The surface this antibody Fv covers on its target, a DUF4404 family protein from Actinomadura geliboluensis, is mostly helical. An acidic stretch lies beside a patch of nonpolar residues, with loops around the edge.

Target sequence: MVENFNFHGQTTFINRPVDTVIQDFQNTHSALAGQEHLAELLRLVLSSADLPDEDKEEAANVIQGVAVDLDRAEPDQAAAKTKLEMLRTGLAQAADIAGPASTILASILGALGA

Starting Fv: VH: QVQLQESGPGLVKPSETLSLTCTVSGGSVSSGFFSWGWIRQPPGKGLEWIGSIFSGEEPNYNPSLKSRVTISVDTSKNQFSLKMNSMTAADTAVYYCARGKYYIDPKTGELTGVYFQYWGQGTLVTVSS VL: QSALTQPPSVSGAPGQRVAISCTGSSANIGAGNAVHWYQQLPRTAPKLLIYGNSNRPSGVPDRFSGSQSGTSASLVITGLQPEDEADYFCQSSEDGIKIKVFGTGTKVTVL

Here is the predicted structure of the unmutated complex.
């Protein structure tokens, strides 16, 4: 089943087991170089105690968008970088994950600019 | 469900400072994924954006109002606030607080806007001696 | 700062089609910035009707549709109902997405 939800605030990630969501993400993006960093970030987001459910869903959607941008036949690095900056700003207020998330985001951004 | 409630004086004298507060419930004002905005509407007229803030960021203001507007966030009370100096009769309006959300263009992947999902009920502020 | 220009009013009979234009410039809609639409019933707060040019939030009937071309946008209401009598505002952005700009507003009257 392809993902066919709209972006009207339907919950797609937070009502599913985290390990299942991560496995589905990794299967979908198995050929994407560096997808393990996005999967790690997705796990941090979904497991956070400090992020409210609506913030988790928004962050997860943005992470998926990064993967889609980078997994295109011609990767859209500009679009991906825009979304990565949204994540940097949006996750900075979640005390339990802000440090680890910043480290992962820096690694992803470095790989894009290296 | 996120709800927003404006509070503050309904009457302000000319040249004085308006101070309004928006109390957020069912969500957190400290969320980094949503913006917190103030919009006003003079009686019988249209909507005018005053300014918005993402928590932890510098606010953005309507350039025509920027010199006399301050928006701030109080995470301890789950509130955000508007101060507007040097009020005149032209500032008489219904003042709304609202929560904004990014829009990403699915064709280009770029941020192309912010739209206001949830609005307070509004509070009338009259500027009169 | 400029506003987006809308007709002051439009009207239609029940069941008819009405369209509301939202005219911007190269600084806003023409820069590729999305258009959002709000419905404001008498003496109530605005309510999100359309976002991102053409997307309907949950609960908005499909008789409301939005489109964008060039420096302008349009909201179309088909099958006009008496409860659609309201003010309608478009909104976009300038200076990237930092500055929000509303339209002048359109009163829809159902005859």
């Amino acid at each position: 089943m392809v993902e066919n939800f709209n972006f009207h605030g339907q919950t797609t990630f937070i009502n599913r087991p985290v390990d299942t969501v991560i496995q589905d993400f990794q299967n979908t993006h198995s050929a994407l170089a560096g997808q393990e960093h996005l999967a790690e970030l997705l796990r941090l987001v979904l497991s956070s105690a400090d992020l409210p459910d609506e913030d988790k869903e928004e962050a997860a959607n943005v992470i998926q968008g990064v993967a889609v941008d980078l997994d295109r036949a011609e990767p859209d690095q500009a679009a991906a970088k825009t979304k990565l900056e949204m994540l940097r700003t949006g996750l900075a207020q979640a005390a339990d994950i802000a440090g680890p998330a910043s480290t992962i985001l820096a690694s992803i951004l470095g790989a894009l600019g290296a | 469900q996120v709800q927003l409630q404006e509070s503050g004086p309904g009457l302000v004298k000319p040249s004085e400072t308006l101070s309004l507060t928006c109390t957020v419930s069912g969500g957190s004002v400290s969320s980094g994924f949503f913006s917190w905005g103030w919009i006003r509407q003079p009686p019988g007229k249209g909507l005018e954006w005053i300014g918005s803030i993402f928590s932890g960021e510098e606010p953005n203001y309507n350039p025509s109002l920027k010199s006399r507007v301050t928006i701030s966030v109080d995470t301890s009370k789950n509130q955000f606030s508007l101060k507007m100096n040097s009020m005149t009769a032209a500032d008489t309006a219904v003042y709304y607080c609202a929560r904004g959300k990014y829009y990403i263009d699915p064709k280009t992947g770029e941020l192309t806007g912010v739209y206001f999902q949830y609005w307070g009920q509004g509070t009338l502020v009259t500027v009169s001696s | 700062q400029s506003a987006l220009t809308q007709p002051p009013s439009v009207s239609g009979a029940p069941g008819q089609r009405v369209a509301i234009s939202c005219t911007g410039s190269s600084a806003n809609i023409g820069a590729g910035n999305a258009v959002h639409w709000y419905q404001q019933l008498p003496r109530t707060a605005p309510k999100l009707l359309i976002y991102g040019n053409s997307n309907r939030p949950s609960g908005v009937p499909d008789r409301f549709s939005g489109s964008q071309s060039g420096t302008s946008a349009s909201l179309v209401i088909t099958g006009l109902q008496p409860e659609d009598e309201a003010d309608y505002f478009c909104q976009s952005s300038e200076d990237g997405i930092k500055i929000k700009v509303f339209g002048t507003g359109t009163k829809v009257t159902v005859l």

Residues are numbered sequentially along each chain, without an antibody numbering scheme. All structures and binding outcomes here are computational predictions, and none has been measured. Each variant is built on and compared with the working design, meaning the best one so far.

## Heavy-chain Phe33 to Ile

Problem: Heavy-chain Phe33, in CDR-H1, nestles against target Asp55, Glu58, Ala59, Leu87, Gly90 and Leu91. Does changing it to Ile give better predicted affinity than the starting design has?

Solution: No, far poorer predicted affinity. The model finds no reliable way to place the binder. Ile is still hydrophobic, but it probably cannot fill the space that the broad, flat ring occupies.

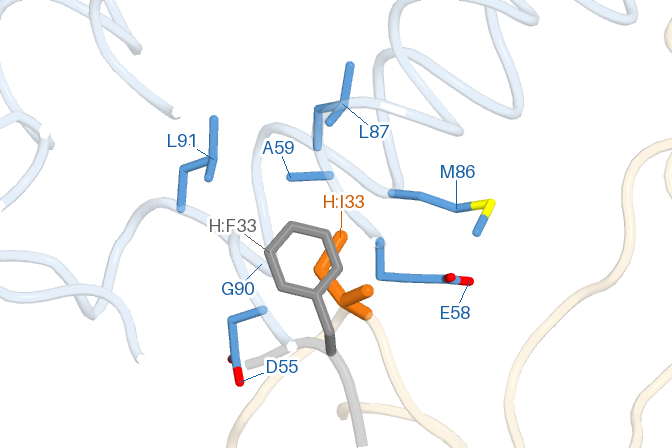
Heavy-chain Phe33 (gray) to Ile (orange), with target residues including Glu58, Leu87 and Leu91 in blue. The close-ups each come from a single predicted structure, whose polar contacts are dashed; the text follows the consensus of the predictions, so the two can differ.

## Heavy-chain Ser30 to Leu, light-chain Tyr51 to Asn

Problem: Heavy-chain Ser30 in CDR-H1 grazes target Gln93, while light-chain Tyr51, a framework residue, rests on target His8. Does changing them to Leu and Asn, respectively, improve binding?

Solution: No, the prediction is roughly neutral. Leu30 still only grazes Gln93, and Asn51 has no lasting contact, which suggests that the ring's packing on His8 is dispensable here.

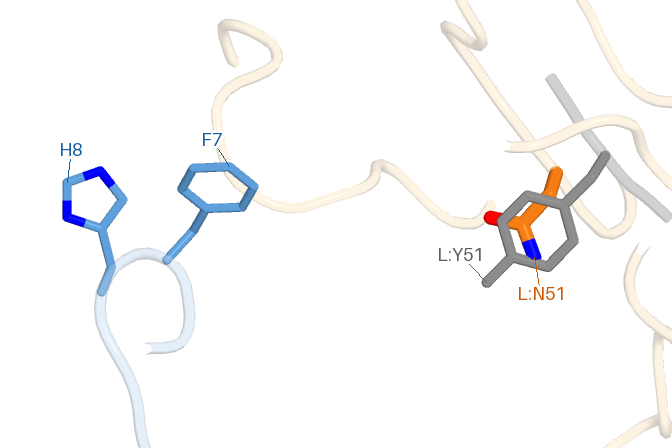
Light-chain Tyr51 to Asn, beside target Phe7 and His8.

## Heavy-chain Gly32 to Asn and Phe34 to Tyr

Problem: In CDR-H1, Gly32 lightly touches target Thr89, Gly90 and Gln93, and Phe34 leans on target Glu54. Is the variant with Asn32 and Tyr34 an improvement over the working design?

Solution: No, it is predicted to be on par. The pose shifts, with Asn32 meeting Thr89 and hydrogen bonding to its backbone. Tyr34 lies against target Glu54 and Glu58 and hydrogen bonds to Asp55. The new bonds may only repay the cost of displacing water.

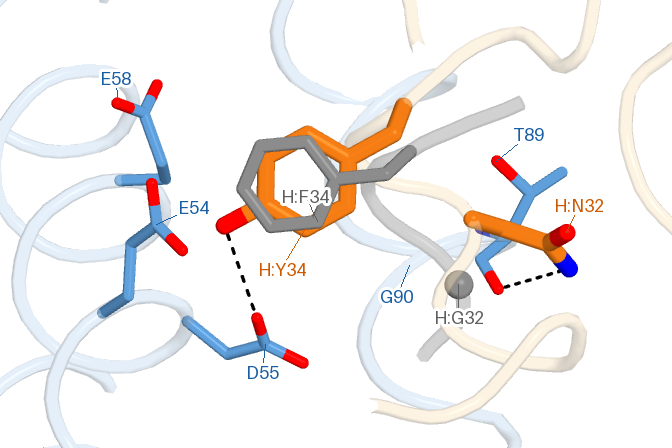
Heavy-chain Gly32 to Asn and Phe34 to Tyr, near target Glu54, Asp55, Glu58 and Thr89.

## Heavy-chain Leu111 to Phe

Problem: Leu111 in CDR-H3 sits against target Thr82 and Met86. Is changing it to Phe enhancing, neutral or detrimental for affinity?

Solution: Neutral, by the computation. Phe touches the same residues, so Leu probably supplies all the nonpolar surface this spot can use.

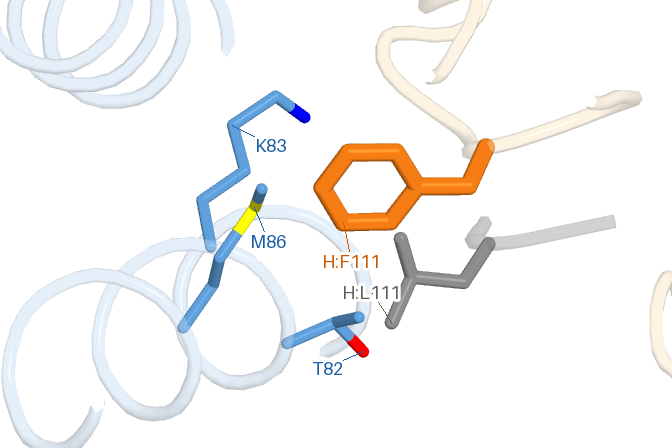
Heavy-chain Leu111 to Phe, with target Thr82, Lys83 and Met86.

## Heavy-chain Lys101 to Met

Problem: Lys101 in CDR-H3 forms a salt bridge with target Glu58. Does Met here give better affinity?

Solution: No, the predicted affinity is poorer. Met makes no stable target contact, and new packing between heavy-chain Phe34 and target Asp55 does not compensate. Met is nearly as long as Lys but uncharged, which points to the positive charge as the useful feature.

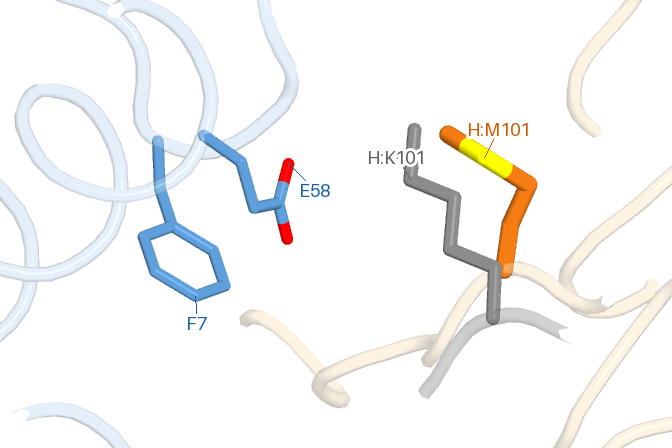
Heavy-chain Lys101 to Met, with target Phe7 and Glu58.

## Heavy-chain Gly113 to Ser

Problem: Gly113 in CDR-H3 has no consistent contact with the target. Does changing it to Ser improve binding?

Solution: No, modelled binding is about the same. Ser finds no partner either. Heavy-chain Ile104 loses its packing against target Lys83, at no evident cost.

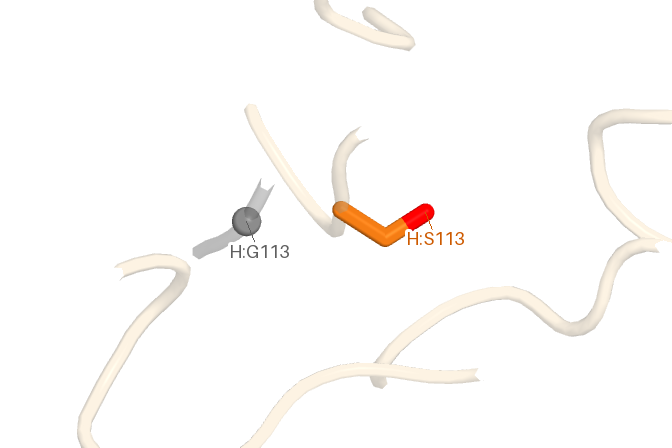
Heavy-chain Gly113 to Ser, with no target residue close enough to draw.

## Heavy-chain Phe33 to Ser

Problem: The Phe33 ring spans the target's helical surface, from Asp55, Glu58 and Ala59 across to Leu87, Gly90 and Leu91. Is the Ser variant an improvement?

Solution: No, it is predicted to be a large step backward, and no convincing bound pose emerges. Small, polar Ser fails as nonpolar Ile does, suggesting that this site depends on the ring's size and shape.

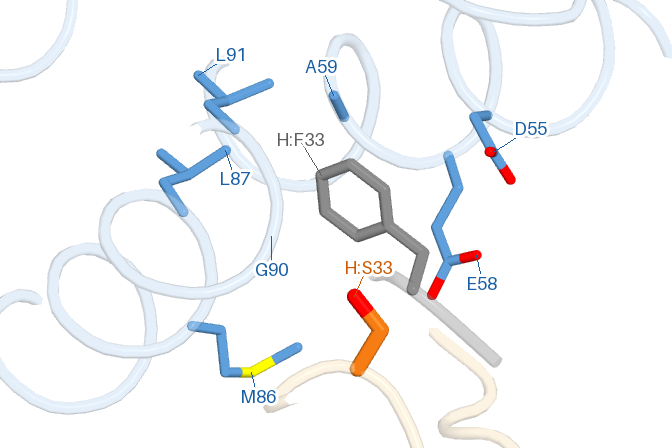
Heavy-chain Phe33 to Ser, among target residues including Glu58, Ala59, Leu87 and Leu91.

## Heavy-chain Phe34 to Lys

Problem: Phe34 rests on target Glu54, in the acidic stretch. Is changing it to Lys enhancing, neutral or detrimental?

Solution: The computed effect is neutral. In a shifted pose, Lys34 forms a salt bridge with target Asp55 and heavy-chain Lys101 gains one with target Glu54, while heavy-chain Ile104 leaves target Lys83. The charge pairing may simply offset the lost packing.

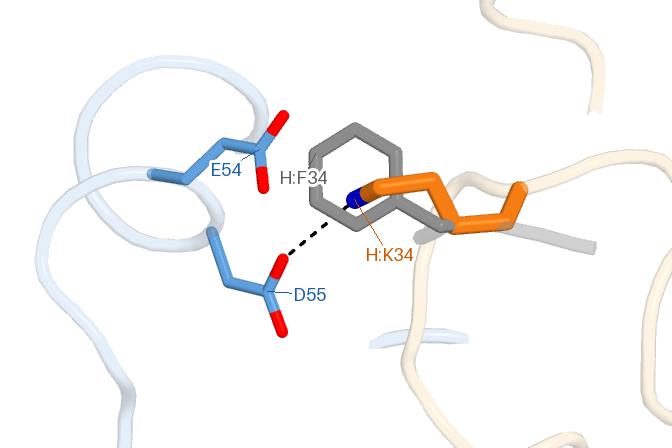
Heavy-chain Phe34 to Lys, beside target Glu54 and Asp55.

## Heavy-chain Phe34 to Asp and Arg99 to Thr

Problem: Target Glu54 touches Phe34 and forms a salt bridge with Arg99 of CDR-H3. Do Asp34 and Thr99 together give better affinity?

Solution: No, predicted affinity is about equal. Thr99 loses contact, and Asp34 sits near the like charge of target Asp55. The binder shifts, breaking the hydrogen bond from heavy-chain Ser31 to Asp55.

Meanwhile, heavy-chain Lys101 trades target Glu58 for Asp55, heavy-chain Tyr102 gains a backbone hydrogen bond to Glu58, and heavy-chain Pro106 meets target Asn6. This rearrangement may absorb the losses.

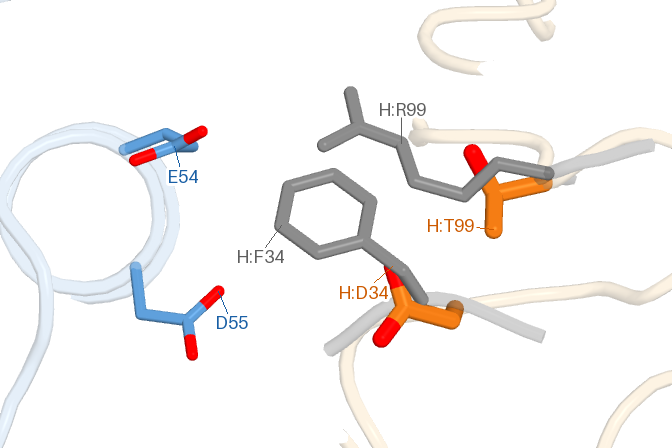
Heavy-chain Phe34 to Asp and Arg99 to Thr, with target Glu54 and Asp55.

## Heavy-chain Tyr102 to Arg, light-chain Ser58 to Gln

Problem: Tyr102 in CDR-H3 lies against target Met86, and Ser58 in CDR-L2 has no regular target partner. Does changing them to Arg and Gln, respectively, improve binding?

Solution: Yes, predicted binding improves, and both changes enter the working design. The pose shifts, Arg102 keeps the Met86 contact, and Gln58 brushes target Gln10. Arg can pack with its long stem while bringing positive charge to an acidic target, but the contacts alone do not explain the gain or show which change is responsible.

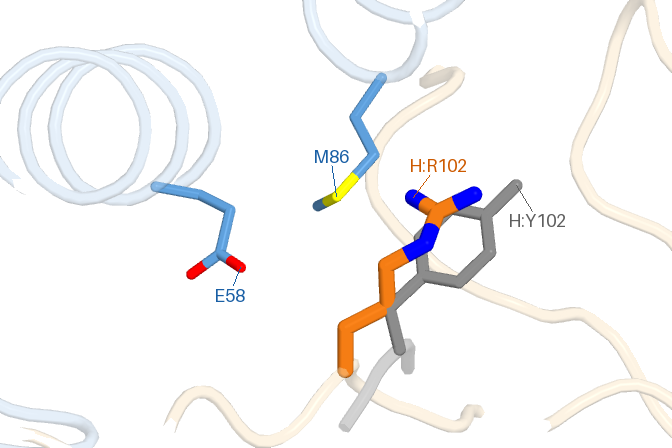
Heavy-chain Tyr102 to Arg, with target Glu58 and Met86.

## Heavy-chain Lys107 to Arg

Problem: Lys107 in CDR-H3 only just reaches target Arg72. Is the Arg variant an improvement over the working design?

Solution: No, it is on par in the model. Arg skims target Val68 and Arg72, probably too lightly for a change that preserves charge to matter.

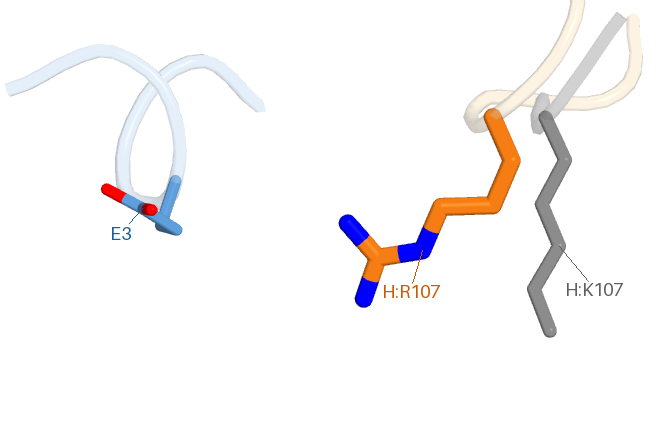
Heavy-chain Lys107 to Arg, with target Glu3.

## Heavy-chain Ser31 to Asn

Problem: Ser31 in CDR-H1 hydrogen bonds to target Asp55. Is changing it to Asn enhancing, neutral or detrimental?

Solution: It is predicted to be enhancing, and Asn31 joins the working design. The bond to Asp55 persists as the pose shifts. Heavy-chain Phe34 takes over from Phe33 in packing against Asp55, while heavy-chain Lys101 gains a salt bridge to target Glu54 and heavy-chain Pro106 reaches target Asn6.

Heavy-chain Glu110 also moves away from the like charge of target Asp76. The longer Asn side chain may let the whole binder settle more comfortably while keeping its hydrogen bond.

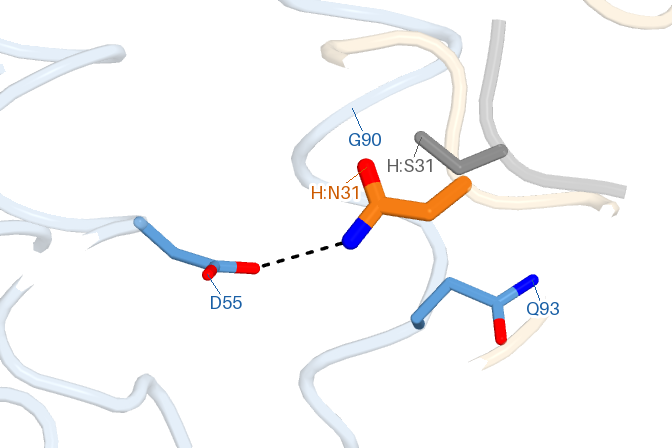
Heavy-chain Ser31 to Asn, with the binders superimposed beside target Asp55, Gly90 and Gln93.

## Light-chain Gln58 to Ser

Problem: Light-chain Gln58 makes glancing contact with target Gln10. Does returning it to Ser give better affinity?

Solution: No, computed affinity is about equal, so Gln58 stays. Ser gives up the contact without apparent penalty, which suggests that heavy-chain Arg102 accounts for most of the earlier paired gain.

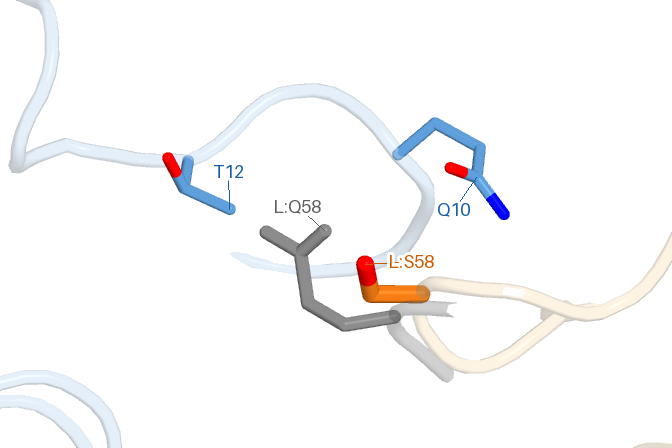
Light-chain Gln58 to Ser, near target Gln10 and Thr12.

## Light-chain Gln58 to Ser and Ser93 to Asp

Problem: Light-chain Gln58 brushes target Gln10, while Ser93 in CDR-L3 makes no sustained target contact. Do Ser58 and Asp93 together improve binding?

Solution: No, the expected effect is roughly neutral. Neither new residue engages the target, and light-chain Pro57 loses its backbone hydrogen bond to Gln10. This edge of the interface appears forgiving.

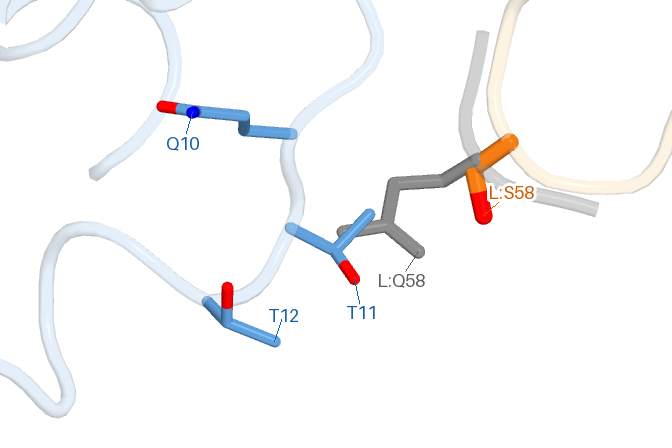
Light-chain Gln58 to Ser, with target Gln10, Thr11 and Thr12.

## Heavy-chain Lys107 to Arg, alongside Asn31

Problem: In the current pose, heavy-chain Lys107 grazes target Val2, Glu3 and Val68. Is the Arg variant an improvement in this setting?

Solution: No, the prediction again puts it on par. Arg now packs against Glu3 and forms a salt bridge with it. Water may compete for such a peripheral pair, leaving little net benefit.

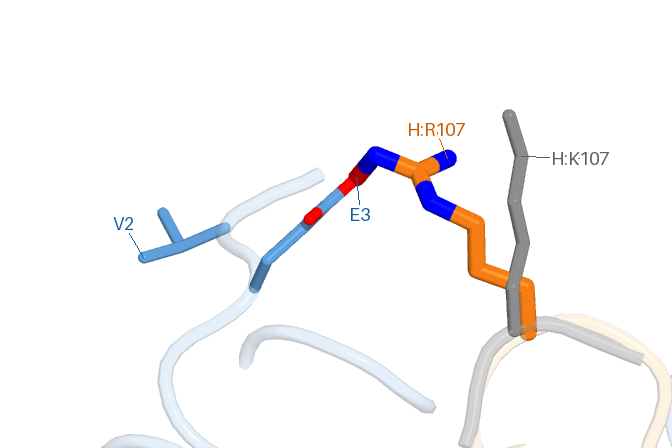
Heavy-chain Lys107 to Arg, beside target Val2 and Glu3.

## Heavy-chain Lys107 to Arg, light-chain Tyr51 to Phe

Problem: Heavy-chain Lys107 skims target Val2, Glu3 and Val68. Light-chain Tyr51 rests on target His8 and now hydrogen bonds to it and to the target's Gly9 backbone. Is combining Arg107 with Phe51 enhancing, neutral or detrimental?

Solution: Neutral, as modelled. Arg107 only brushes Val68, and Phe51, lacking the hydroxyl, keeps just a faint contact with His8. Heavy-chain Phe34 leaves target Asp55, and light-chain Pro57 loses its bond to target Gln10. The contacts do not explain why these losses cost so little.

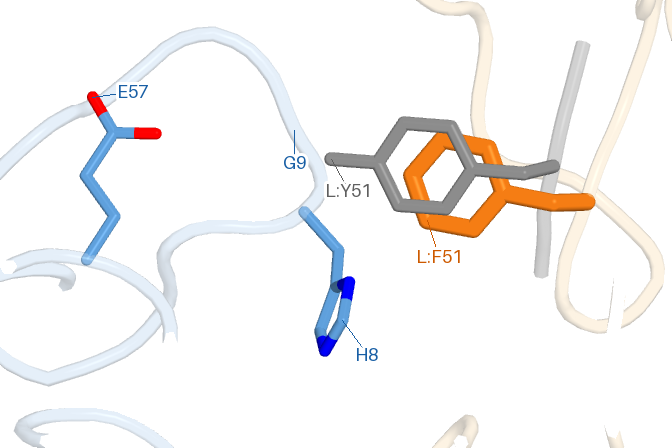
Light-chain Tyr51 to Phe, with target His8, Gly9 and Glu57.

## Heavy-chain Ser30 to Asn and Phe33 to Asn

Problem: In CDR-H1, Ser30 lightly touches target Gln93, and Phe33 sits among target Glu58, Ala59, Leu87, Gly90 and Leu91. Does Asn at both positions give better affinity?

Solution: No, predicted affinity is far poorer, and the binder cannot be placed with confidence. This variant does not separate the changes, though the Ile33 and Ser33 results make loss of the ring the likelier cause.

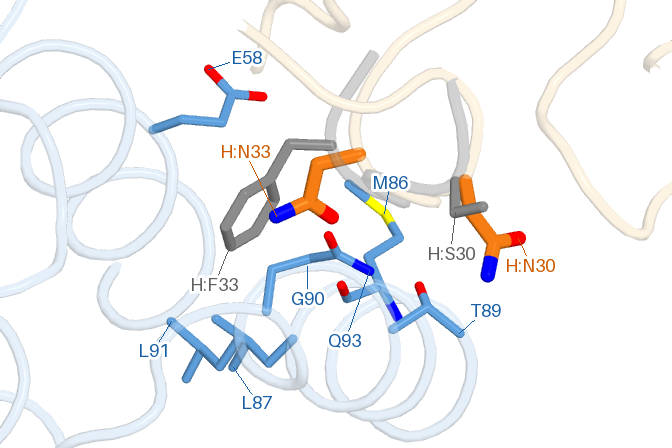
Heavy-chain Ser30 to Asn and Phe33 to Asn, with the binders superimposed near target Glu58, Leu87, Leu91 and Gln93.

## What this target wants from a binder

The best design overall is: VH: QVQLQESGPGLVKPSETLSLTCTVSGGSVSNGFFSWGWIRQPPGKGLEWIGSIFSGEEPNYNPSLKSRVTISVDTSKNQFSLKMNSMTAADTAVYYCARGKRYIDPKTGELTGVYFQYWGQGTLVTVSS VL: QSALTQPPSVSGAPGQRVAISCTGSSANIGAGNAVHWYQQLPRTAPKLLIYGNSNRPQGVPDRFSGSQSGTSASLVITGLQPEDEADYFCQSSEDGIKIKVFGTGTKVTVL

It carries heavy-chain Ser31 to Asn, heavy-chain Tyr102 to Arg and light-chain Ser58 to Gln. Its predicted binding is far better than the starting design's, with moderate confidence in the modelled interface.

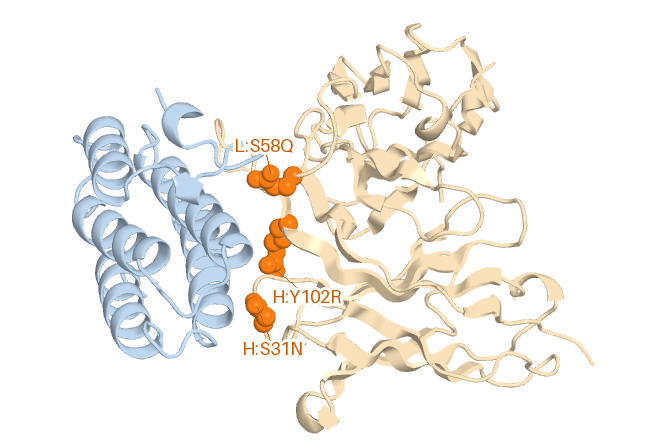
The final complex, with the target pale blue, the binder pale orange and the changed side chains as orange spheres.

Above all, the predictions favor keeping the aromatic ring of heavy-chain Phe33 against the target patch around Ala59, Leu87, Gly90 and Leu91. Along the acidic stretch, they favor a positive charge at heavy-chain 101 and an Asn at heavy-chain 31 that hydrogen bonds to target Asp55. Over target Met86, long, positively charged Arg appears preferable to Tyr at heavy-chain 102, while either nonpolar Leu or Phe serves at heavy-chain 111.

Heavy-chain 34 and 107 and light-chain 51 and 58 tolerate the changes tried, and an extra hydrogen bond or salt bridge does not necessarily raise predicted affinity. What the predictions argue against is removing the charge of heavy-chain Lys101 and, most strongly, replacing heavy-chain Phe33 with a smaller side chain, whether polar or hydrophobic.